# Supplementary Note: Single Mutations in a Nanobody Directed at a Bacillaceae DinB Family Protein

## Starting design and its placement

The target was a DinB family protein from Bacillaceae, and the binder was a 117-residue nanobody. All structures and outcomes described here were computed by a structure prediction model; none has been tested by experiment. Residues are numbered sequentially along each chain as shown.

Target sequence: MINGGNTMSSIVLGQFNKVRGWTIQISEKLSEEMVNIQPEGFNNTIKWHLGHLVTETEYFMFELSKRPMNIPDHYNDFFAPGTKPANWIGQAPPLTELINELKDQLKRVNENPFETFHQILEKPVHGFTTMMDAASFSVLHESVHIGHIEAMERLLKISDL

Starting nanobody sequence: DVQLVESGGGVVQPGGSLRLSCVASGYTSISYPGGWYRQAPGKEREKVAHIYRGGTTYYADSAKGRFTISRDESKNTVYLQMNSLRPEDTAAYYCRAFDGSLRTFYWGQGTLVTVSS

Predicted structure:
């Protein structure tokens, strides 16, 4: 079996796979119309949350480890920290594109996960010193945003019932 | 802190050309993806052109075929070559960049372009 470092990498990767699987399942039940609605009491839309997950997971899992990034460069314009739909300029990506990026990113994270997780960051970031720290936070981060997405989905579906 | 300084605006006749420059200043190792936006009086700000880290470009329909965005990474400068200018191009032009390391946007102060006969 895997030693202590590899065992922790397995746990983090397993949790990432579960949470991203959940994100994809939720997103596939939504329509373009639903994801563009900003429900009362929210500063964002479901589309923003999905794009934010693609964008920030790419940062945590690939940019910090100096692995090749493979999402559209303009995603930061729409989805980086501090952005919100009310301030968007131009056309945000459609839901179908975001779902494809979520799936592609899941595949790419799984392609060499243990090598990624053992890297030490060139600089501490957000109090992290290793890629294991960043990857673990990415799982936590995604879980928080799924909670927002589910709450928004419920609100929008209640109005349809 | 990074600062963006636009230059090259001015008054030009219809059909004329202008070249806008956006220079990033400050100590930073980042490449600047460069976006040009404009805002005419009484109108909303609109994206005009953008050049991304990978070299891919974007142009608004109103700019396609007339404007060309380019970048000189050695000078931390993004250019917007504007040809065949029309009165409708009159606006304040703004540069925007994203610092991927700080995950922060920067805006310039703007440069005025006036196209009038």
């Amino acid at each position: 079996m895997i030693n202590g470092g590899n065992t922790m990498s397995s746990i983090v990767l397993g949790q990432f796979n579960k949470v991203r699987g959940w994100t994809i399942q939720i997103s596939e039940k939504l329509s373009e119309e639903m994801v563009n609605i900003q429900p009362e009491g929210f500063n964002n839309t479901i589309k923003w949350h999905l794009g934010h997950l693609v964008t920030e997971t790419e940062y945590f899992m690939f940019e910090l480890s100096k692995r090749p990034m493979n999402i559209p460069d303009h995603y930061n314009d729409f989805f980086a920290p501090g952005t919100k739909p009310a301030n968007w300029i131009g056309q945000a990506p459609p839901l179908t594109e975001l779902i494809n990026e979520l799936k592609d990113q899941l595949k790419r994270v799984n392609e060499n996960p243990f090598e990624t997780f053992h890297q030490i960051l060139e600089k501490p970031v957000h109090g992290f010193t290793t890629m294991m720290d960043a990857a673990s936070f990415s799982v936590l981060h995604e879980s928080v945003h799924i909670g927002h997405i589910e709450a928004m989905e419920r609100l929008l579906k209640i109005s349809d019932l | 802190d990074v600062q963006l300084v636009e230059s090259g605006g001015g008054v030009v006749q219809p059909g004329g050309s202008l070249r806008l420059s956006c220079v990033a200043s400050g100590y930073t190792s980042i490449s600047y993806p460069g976006g040009w936006y404009r805002q005419a009086p009484g109108k909303e700000r609109e994206k005009v052109a953008h050049i991304y880290r990978g070299g891919t470009t974007y142009y608004a329909d109103s700019a396609k075929g007339r404007f060309t965005i380019s970048r000189d990474e050695s000078k931390n400068t993004v250019y917007l070559q504007m040809n065949s200018l029309r009165p409708e191009d009159t606006a304040a032009y703004y540069c925007r960049a994203f610092d991927g390391s700080l995950r922060t946007f920067y805006w310039g102060q703007g440069t005025l372009v006036t196209v009038s006969s």

The starting nanobody was modelled against a patch formed by target helix residues T55, E56, Y59, E63, H74, N76 and D77, together with loop residues M69, D73, A80, P81, I89 and H126. The patch mixes acidic side chains with polar and hydrophobic ones.

Three binder arginines and a lysine faced the acids. In CDR3, R103 formed a salt bridge with target E56, hydrogen-bonded to N76 and packed against Y59 and P81, while R96 paired with D77. In CDR2, R53 paired with E63. Framework K47 also paired with D77 and lay against I89, as did framework Y37. Aromatic side chains filled the spaces between: CDR2 Y52 against D73 and H74, and CDR3 F98 and F105 against N76 and A80, and T83, respectively.

Each design below carried one mutation and was compared with the template, the best design up to that point.

## F98→L

F98, in CDR3, packed against target N76 and A80. Leucine kept a hydrophobic side chain there but removed the aromatic ring. The design underperformed the template in silico, and the template was retained. The model did not settle on a reliable placement for L98, so no new contacts can be described. A plausible reason is that the flat ring covered N76 and A80 in a way that a branched aliphatic chain did not.

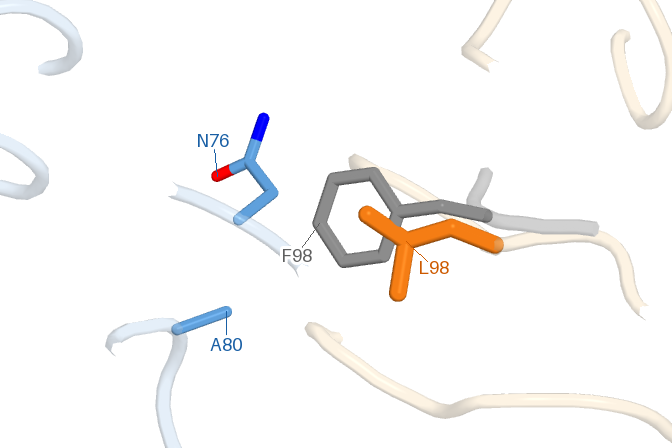
Close-up of F98→L near target N76 and A80, with the old side chain in gray, the new one in orange and target residues in blue; the variant is laid onto the earlier pose. These views use one predicted model apiece and draw its polar contacts as dashes; a bond that most other predictions lack is treated as absent in the text.

## R103→Y

In the template, CDR3 R103 formed a salt bridge with target E56, a hydrogen bond to N76 and packing contacts with Y59 and P81. Tyrosine offered an aromatic ring and a hydroxyl, but no positive charge. The mutation was computed to be unfavorable, so R103 stayed. The predicted pose was too uncertain to show what Y103 touched. Losing the charge opposite E56 probably contributed.

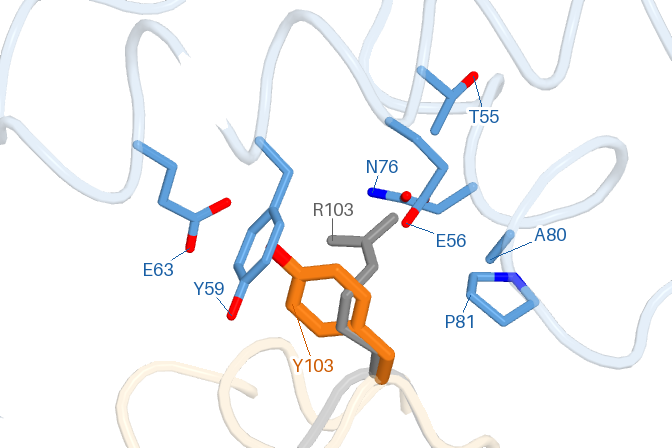
Close-up of R103→Y laid onto the earlier pose, with target T55, E56, Y59, E63, N76, A80 and P81.

## F98→V

The same CDR3 phenylalanine, resting on target N76 and A80, was next replaced by valine, which is hydrophobic but smaller than leucine. This design was predicted to diminish binding relative to the template, which was kept unchanged. Again the model gave no dependable pose from which to read contacts. The result is consistent with a need for an aromatic side chain, though the size lost may matter as well.

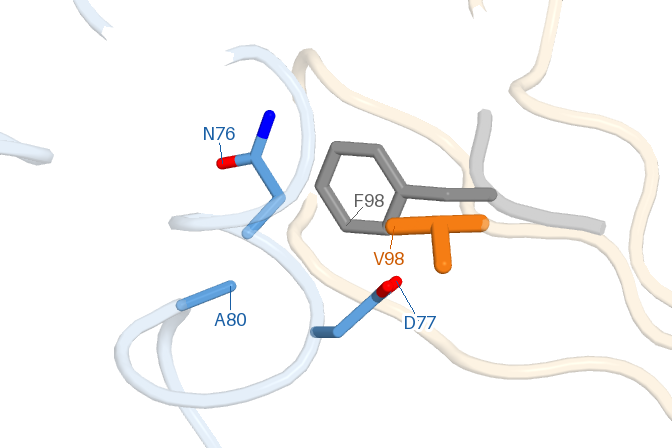
Close-up of F98→V laid onto the earlier pose, with target N76, D77 and A80.

## Y52→N

CDR2 Y52 packed against target D73 and H74. Asparagine is polar and much smaller, and it has no ring. The design ranked below the template in the predictions, and Y52 was retained. Its modelled placement was not reliable enough to assign contacts to N52. The likely cost was the aromatic surface that had covered D73 and H74.

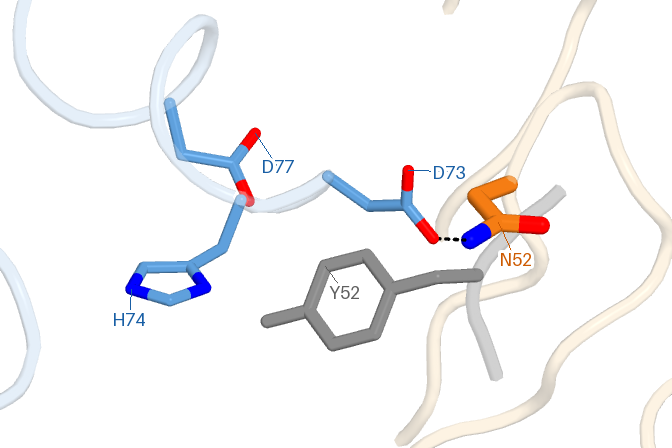
Close-up of Y52→N, with target D73, H74 and D77.

## F98→G

Glycine at position 98 removed the whole side chain that had packed against target N76 and A80, and could also have made CDR3 more flexible. The mutation was computed to be unfavorable, and the template again went forward with F98. No trustworthy interface was predicted for this design. The loss of the packing surface is the simplest explanation.

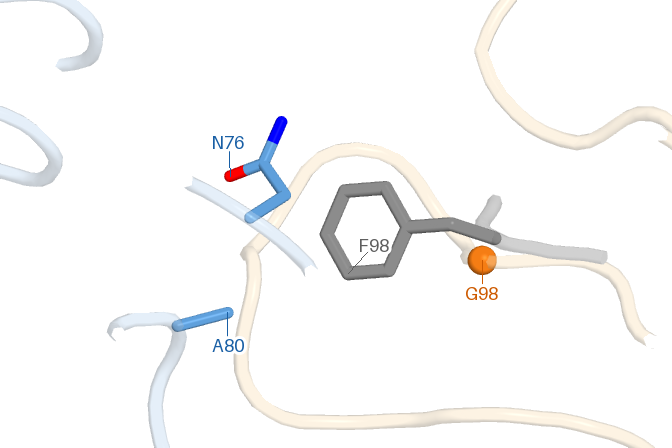
Close-up of F98→G laid onto the earlier pose, with target N76 and A80.

## T104→V

T104 lies in CDR3 between R103 and F105, but itself made no steady contact with the target. Valine is similar in size and replaces the hydroxyl with a methyl group. The design outperformed the template in silico and became the new template, carrying V104. V104 made no steady target contact either, so the contacts do not explain the gain. An indirect effect on the loop is possible but was not shown.

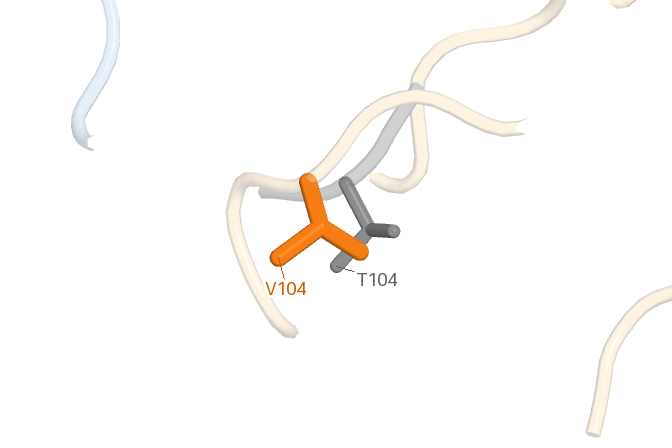
Close-up of T104→V, where no target residue lies close enough to be drawn.

## P33→E

P33, in CDR1, had no steady contact with the target. Glutamate brought a longer, negatively charged side chain able to hydrogen-bond. This mutation was predicted to boost binding, and E33 joined V104 in the template. The model placed E33 in a hydrogen bond with target N76, an interaction that proline's hydrocarbon side chain could not make. That added polar contact is a reasonable explanation for the improvement.

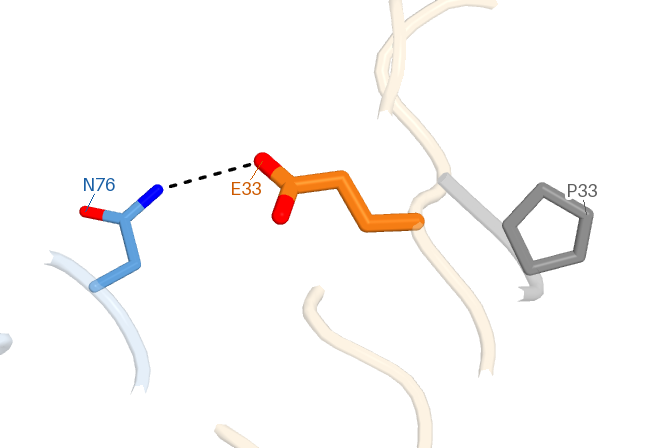
Close-up of P33→E, with target N76.

## R53→Y

CDR2 R53 packed against target E63 and formed a salt bridge with it. Tyrosine exchanged the positive charge for a neutral aromatic ring. The design underperformed in silico, and the template kept R53. In the new model Y53 held no steady contact with the target. The loss of charge pairing with E63 probably accounts for at least part of the decline.

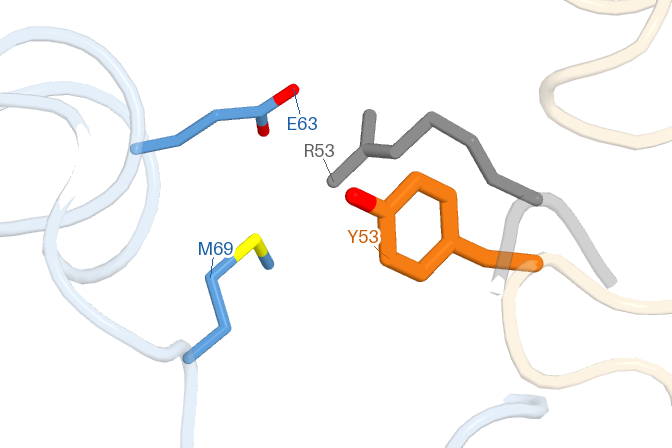
Close-up of R53→Y, with target E63 and M69.

## R53→K

Lysine at the same CDR2 position was a milder change, preserving the positive charge that R53 had placed against target E63. The design was predicted to perform about the same as the template, so the mutation was not adopted. K53 retained the salt bridge with E63, although the packing contact was no longer recorded. Set beside tyrosine at this position, the result suggests that the charge mattered more than the exact side chain.

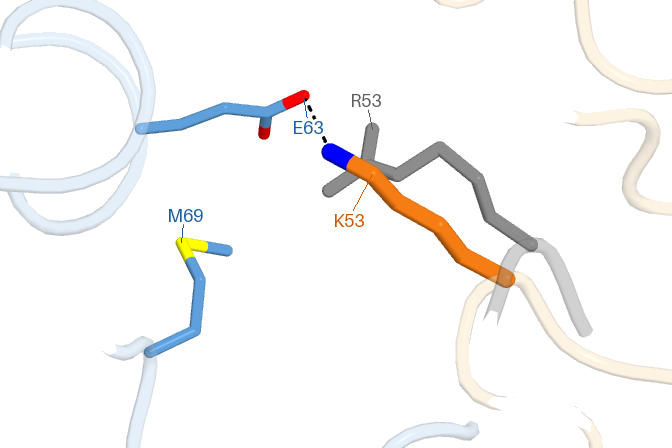
Close-up of R53→K, with target E63 and M69.

## F105→M

In the current template, CDR3 F105 packed against target N76, D77 and T83. Methionine is also hydrophobic, but flexible and without a ring. The mutation was computed to be unfavorable, and F105 was retained. M105 made only marginal contact with N76, D77, A80 and P81. The flexible chain seems to have been a poor substitute for the aromatic surface.

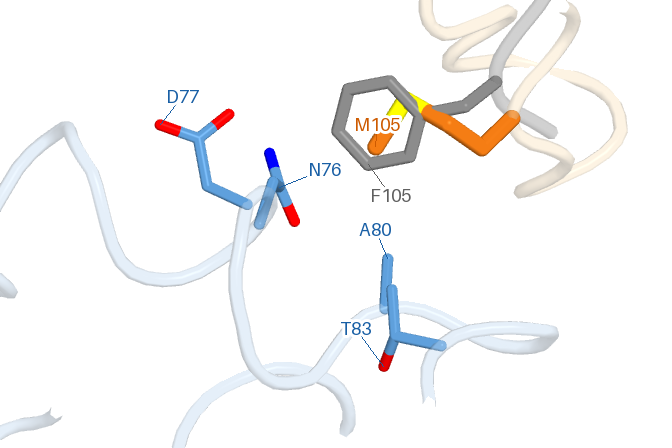
Close-up of F105→M, with target N76, D77, A80 and T83.

## R103→P

R103 still paired with target E56, hydrogen-bonded to N76 and packed against E56, Y59 and P81. Proline removed the long charged side chain and put a rigid residue into CDR3. The design was predicted to diminish binding by a large margin, and the template was unchanged. The model offered no reliable pose for P103. Loss of the arginine's charge is a likely cause, and a disturbed loop may have added to it.

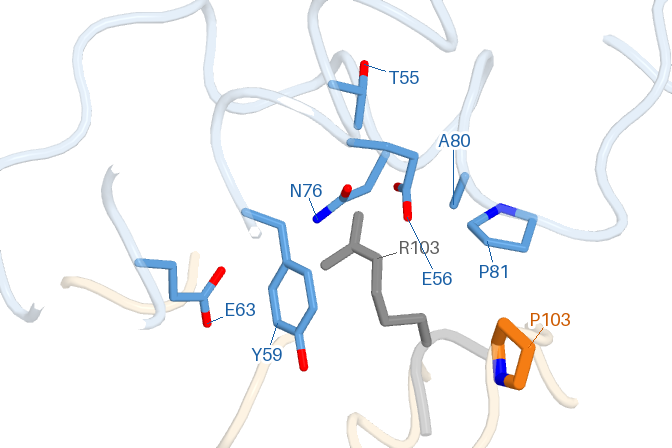
Close-up of R103→P laid onto the earlier pose, with target T55, E56, Y59, E63, N76, A80 and P81.

## E33→R

CDR1 E33, carried in the template, hydrogen-bonded to target N76. Arginine reversed its charge, which might seem suited to an acidic patch. Even so, the design fell far below the template in silico, and E33 was kept. R33 formed a salt bridge with D73, and the backbone of binder R53 gained a hydrogen bond to the same residue, but the contact with N76 was gone. That loss may have contributed; the contacts alone do not explain so large a drop.

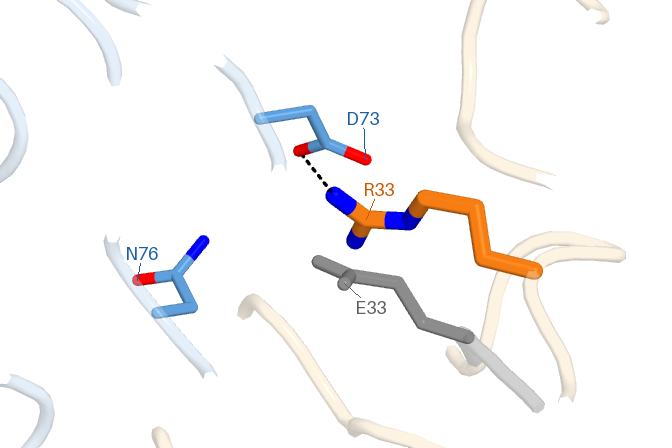
Close-up of E33→R, with target D73 and N76.

## G34→A

G34, next to E33 in CDR1, made no steady target contact. Alanine added a single methyl group and usually leaves a backbone less flexible than glycine does. The mutation was computed to be favorable, and A34 entered the template alongside V104 and E33. A34 did not touch the target itself, but nearby Y32 gained a hydrogen bond to target E63 and packed against it. A steadier CDR1 might account for this, though the model does not establish it.

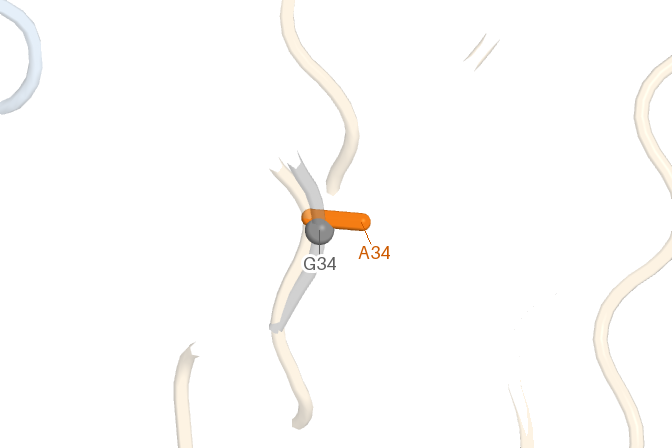
Close-up of G34→A, where no target residue lies close enough to be drawn.

## Y52→A

CDR2 Y52 packed against target D73 and H74, and alanine cut it back to a methyl group. The design was predicted to be far weaker than the template, so Y52 remained. A52 still touched D73 but no longer H74. Elsewhere, E33 packed against N76, T56 hydrogen-bonded to D73 and F105 packed against T83. E33 was no longer close to the like-charged D77, while R103 lost a salt bridge with E63. Loss of the aromatic surface, as with asparagine here, is the simplest reading, and the new contacts evidently did not compensate.

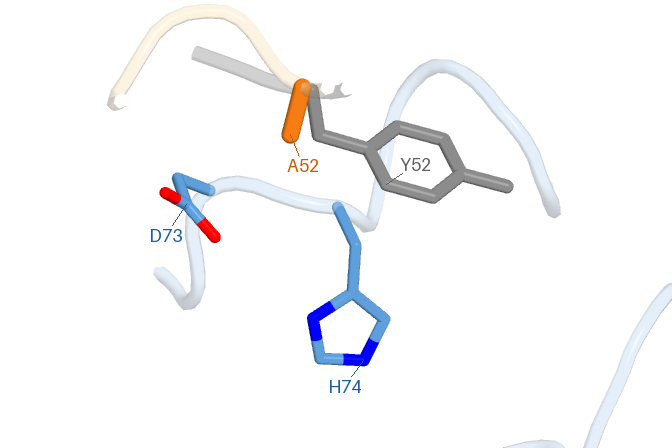
Close-up of Y52→A, with the old binder laid onto the new pose and target D73 and H74 drawn.

## E33→Y

In the template, CDR1 E33 hydrogen-bonded to target N76 while sitting near D77, whose like charge was a possible drawback. Tyrosine removed that charge and added a bulky ring. The design underperformed by a wide margin in silico, and E33 was retained. Y33 had no dependable modelled position, so the cause cannot be read from contacts. The larger side chain may simply have fitted poorly.

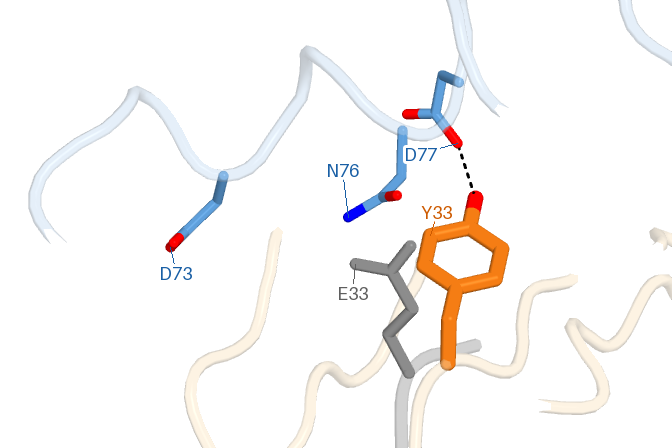
Close-up of E33→Y, with target D73, N76 and D77.

## R103→L

By this stage R103 formed salt bridges with both target E56 and E63, hydrogen-bonded to N76 and packed against E56, Y59 and P81. Leucine could supply only hydrophobic contact. The mutation was computed to be strongly unfavorable, leaving the template as it was. No reliable placement emerged for L103. As with tyrosine and proline, the positive charge was missing, which probably explains much of the loss.

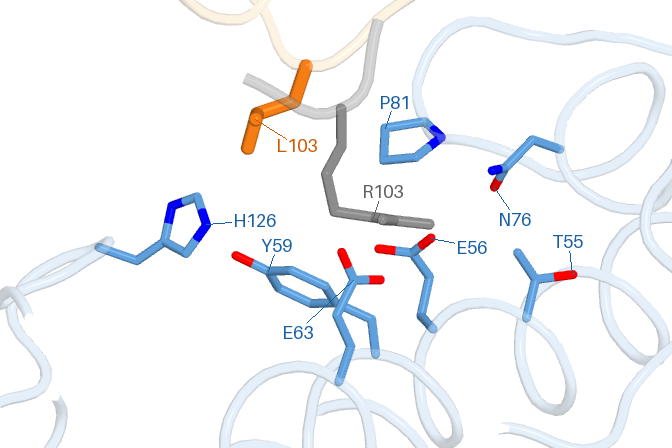
Close-up of R103→L laid onto the earlier pose, with target T55, E56, Y59, E63, N76, P81 and H126.

## Final design

The best design overall combined P33→E, G34→A and T104→V, and was predicted to be far better than the starting nanobody, with a confidently modelled interface.

Final nanobody sequence: DVQLVESGGGVVQPGGSLRLSCVASGYTSISYEAGWYRQAPGKEREKVAHIYRGGTTYYADSAKGRFTISRDESKNTVYLQMNSLRPEDTAAYYCRAFDGSLRVFYWGQGTLVTVSS

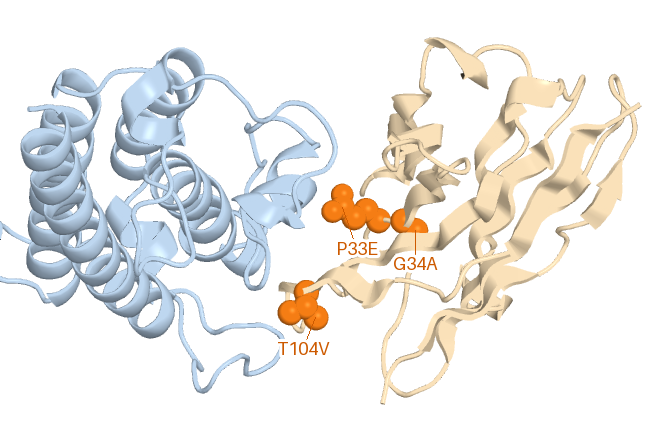
The whole final complex, with the target in pale blue, the binder in pale orange and the side chains that differ from the start as orange spheres.

## What this target wants from a binder

The predictions favor positive charge opposite the target's acidic residues. Position 103 carried the most contacts and called for arginine: tyrosine, proline and leucine all fared worse. Position 53 needed a positive charge facing E63, where lysine did about as well as arginine and tyrosine did not. R96 and K47 were modelled in salt bridges with D77; neither was varied, so their importance is inferred only from those contacts.

Aromatic side chains were favored at three positions. Phenylalanine at 98, over N76 and A80, was better than leucine, valine or glycine. Tyrosine at 52, over D73 and H74, was better than asparagine or alanine. Phenylalanine at 105 was better than methionine, the only alternative tried.

Positive charge was not welcome everywhere. At position 33, glutamate hydrogen-bonding to N76 was favored over proline, arginine and tyrosine, despite lying near D77. Alanine at 34 and valine at 104 also helped without touching the target, for reasons that remain uncertain.

For this site, the predictions advise against removing the charge at 103 or 53, trimming the aromatic residues at 52, 98 or 105, and placing arginine or a bulky ring at 33.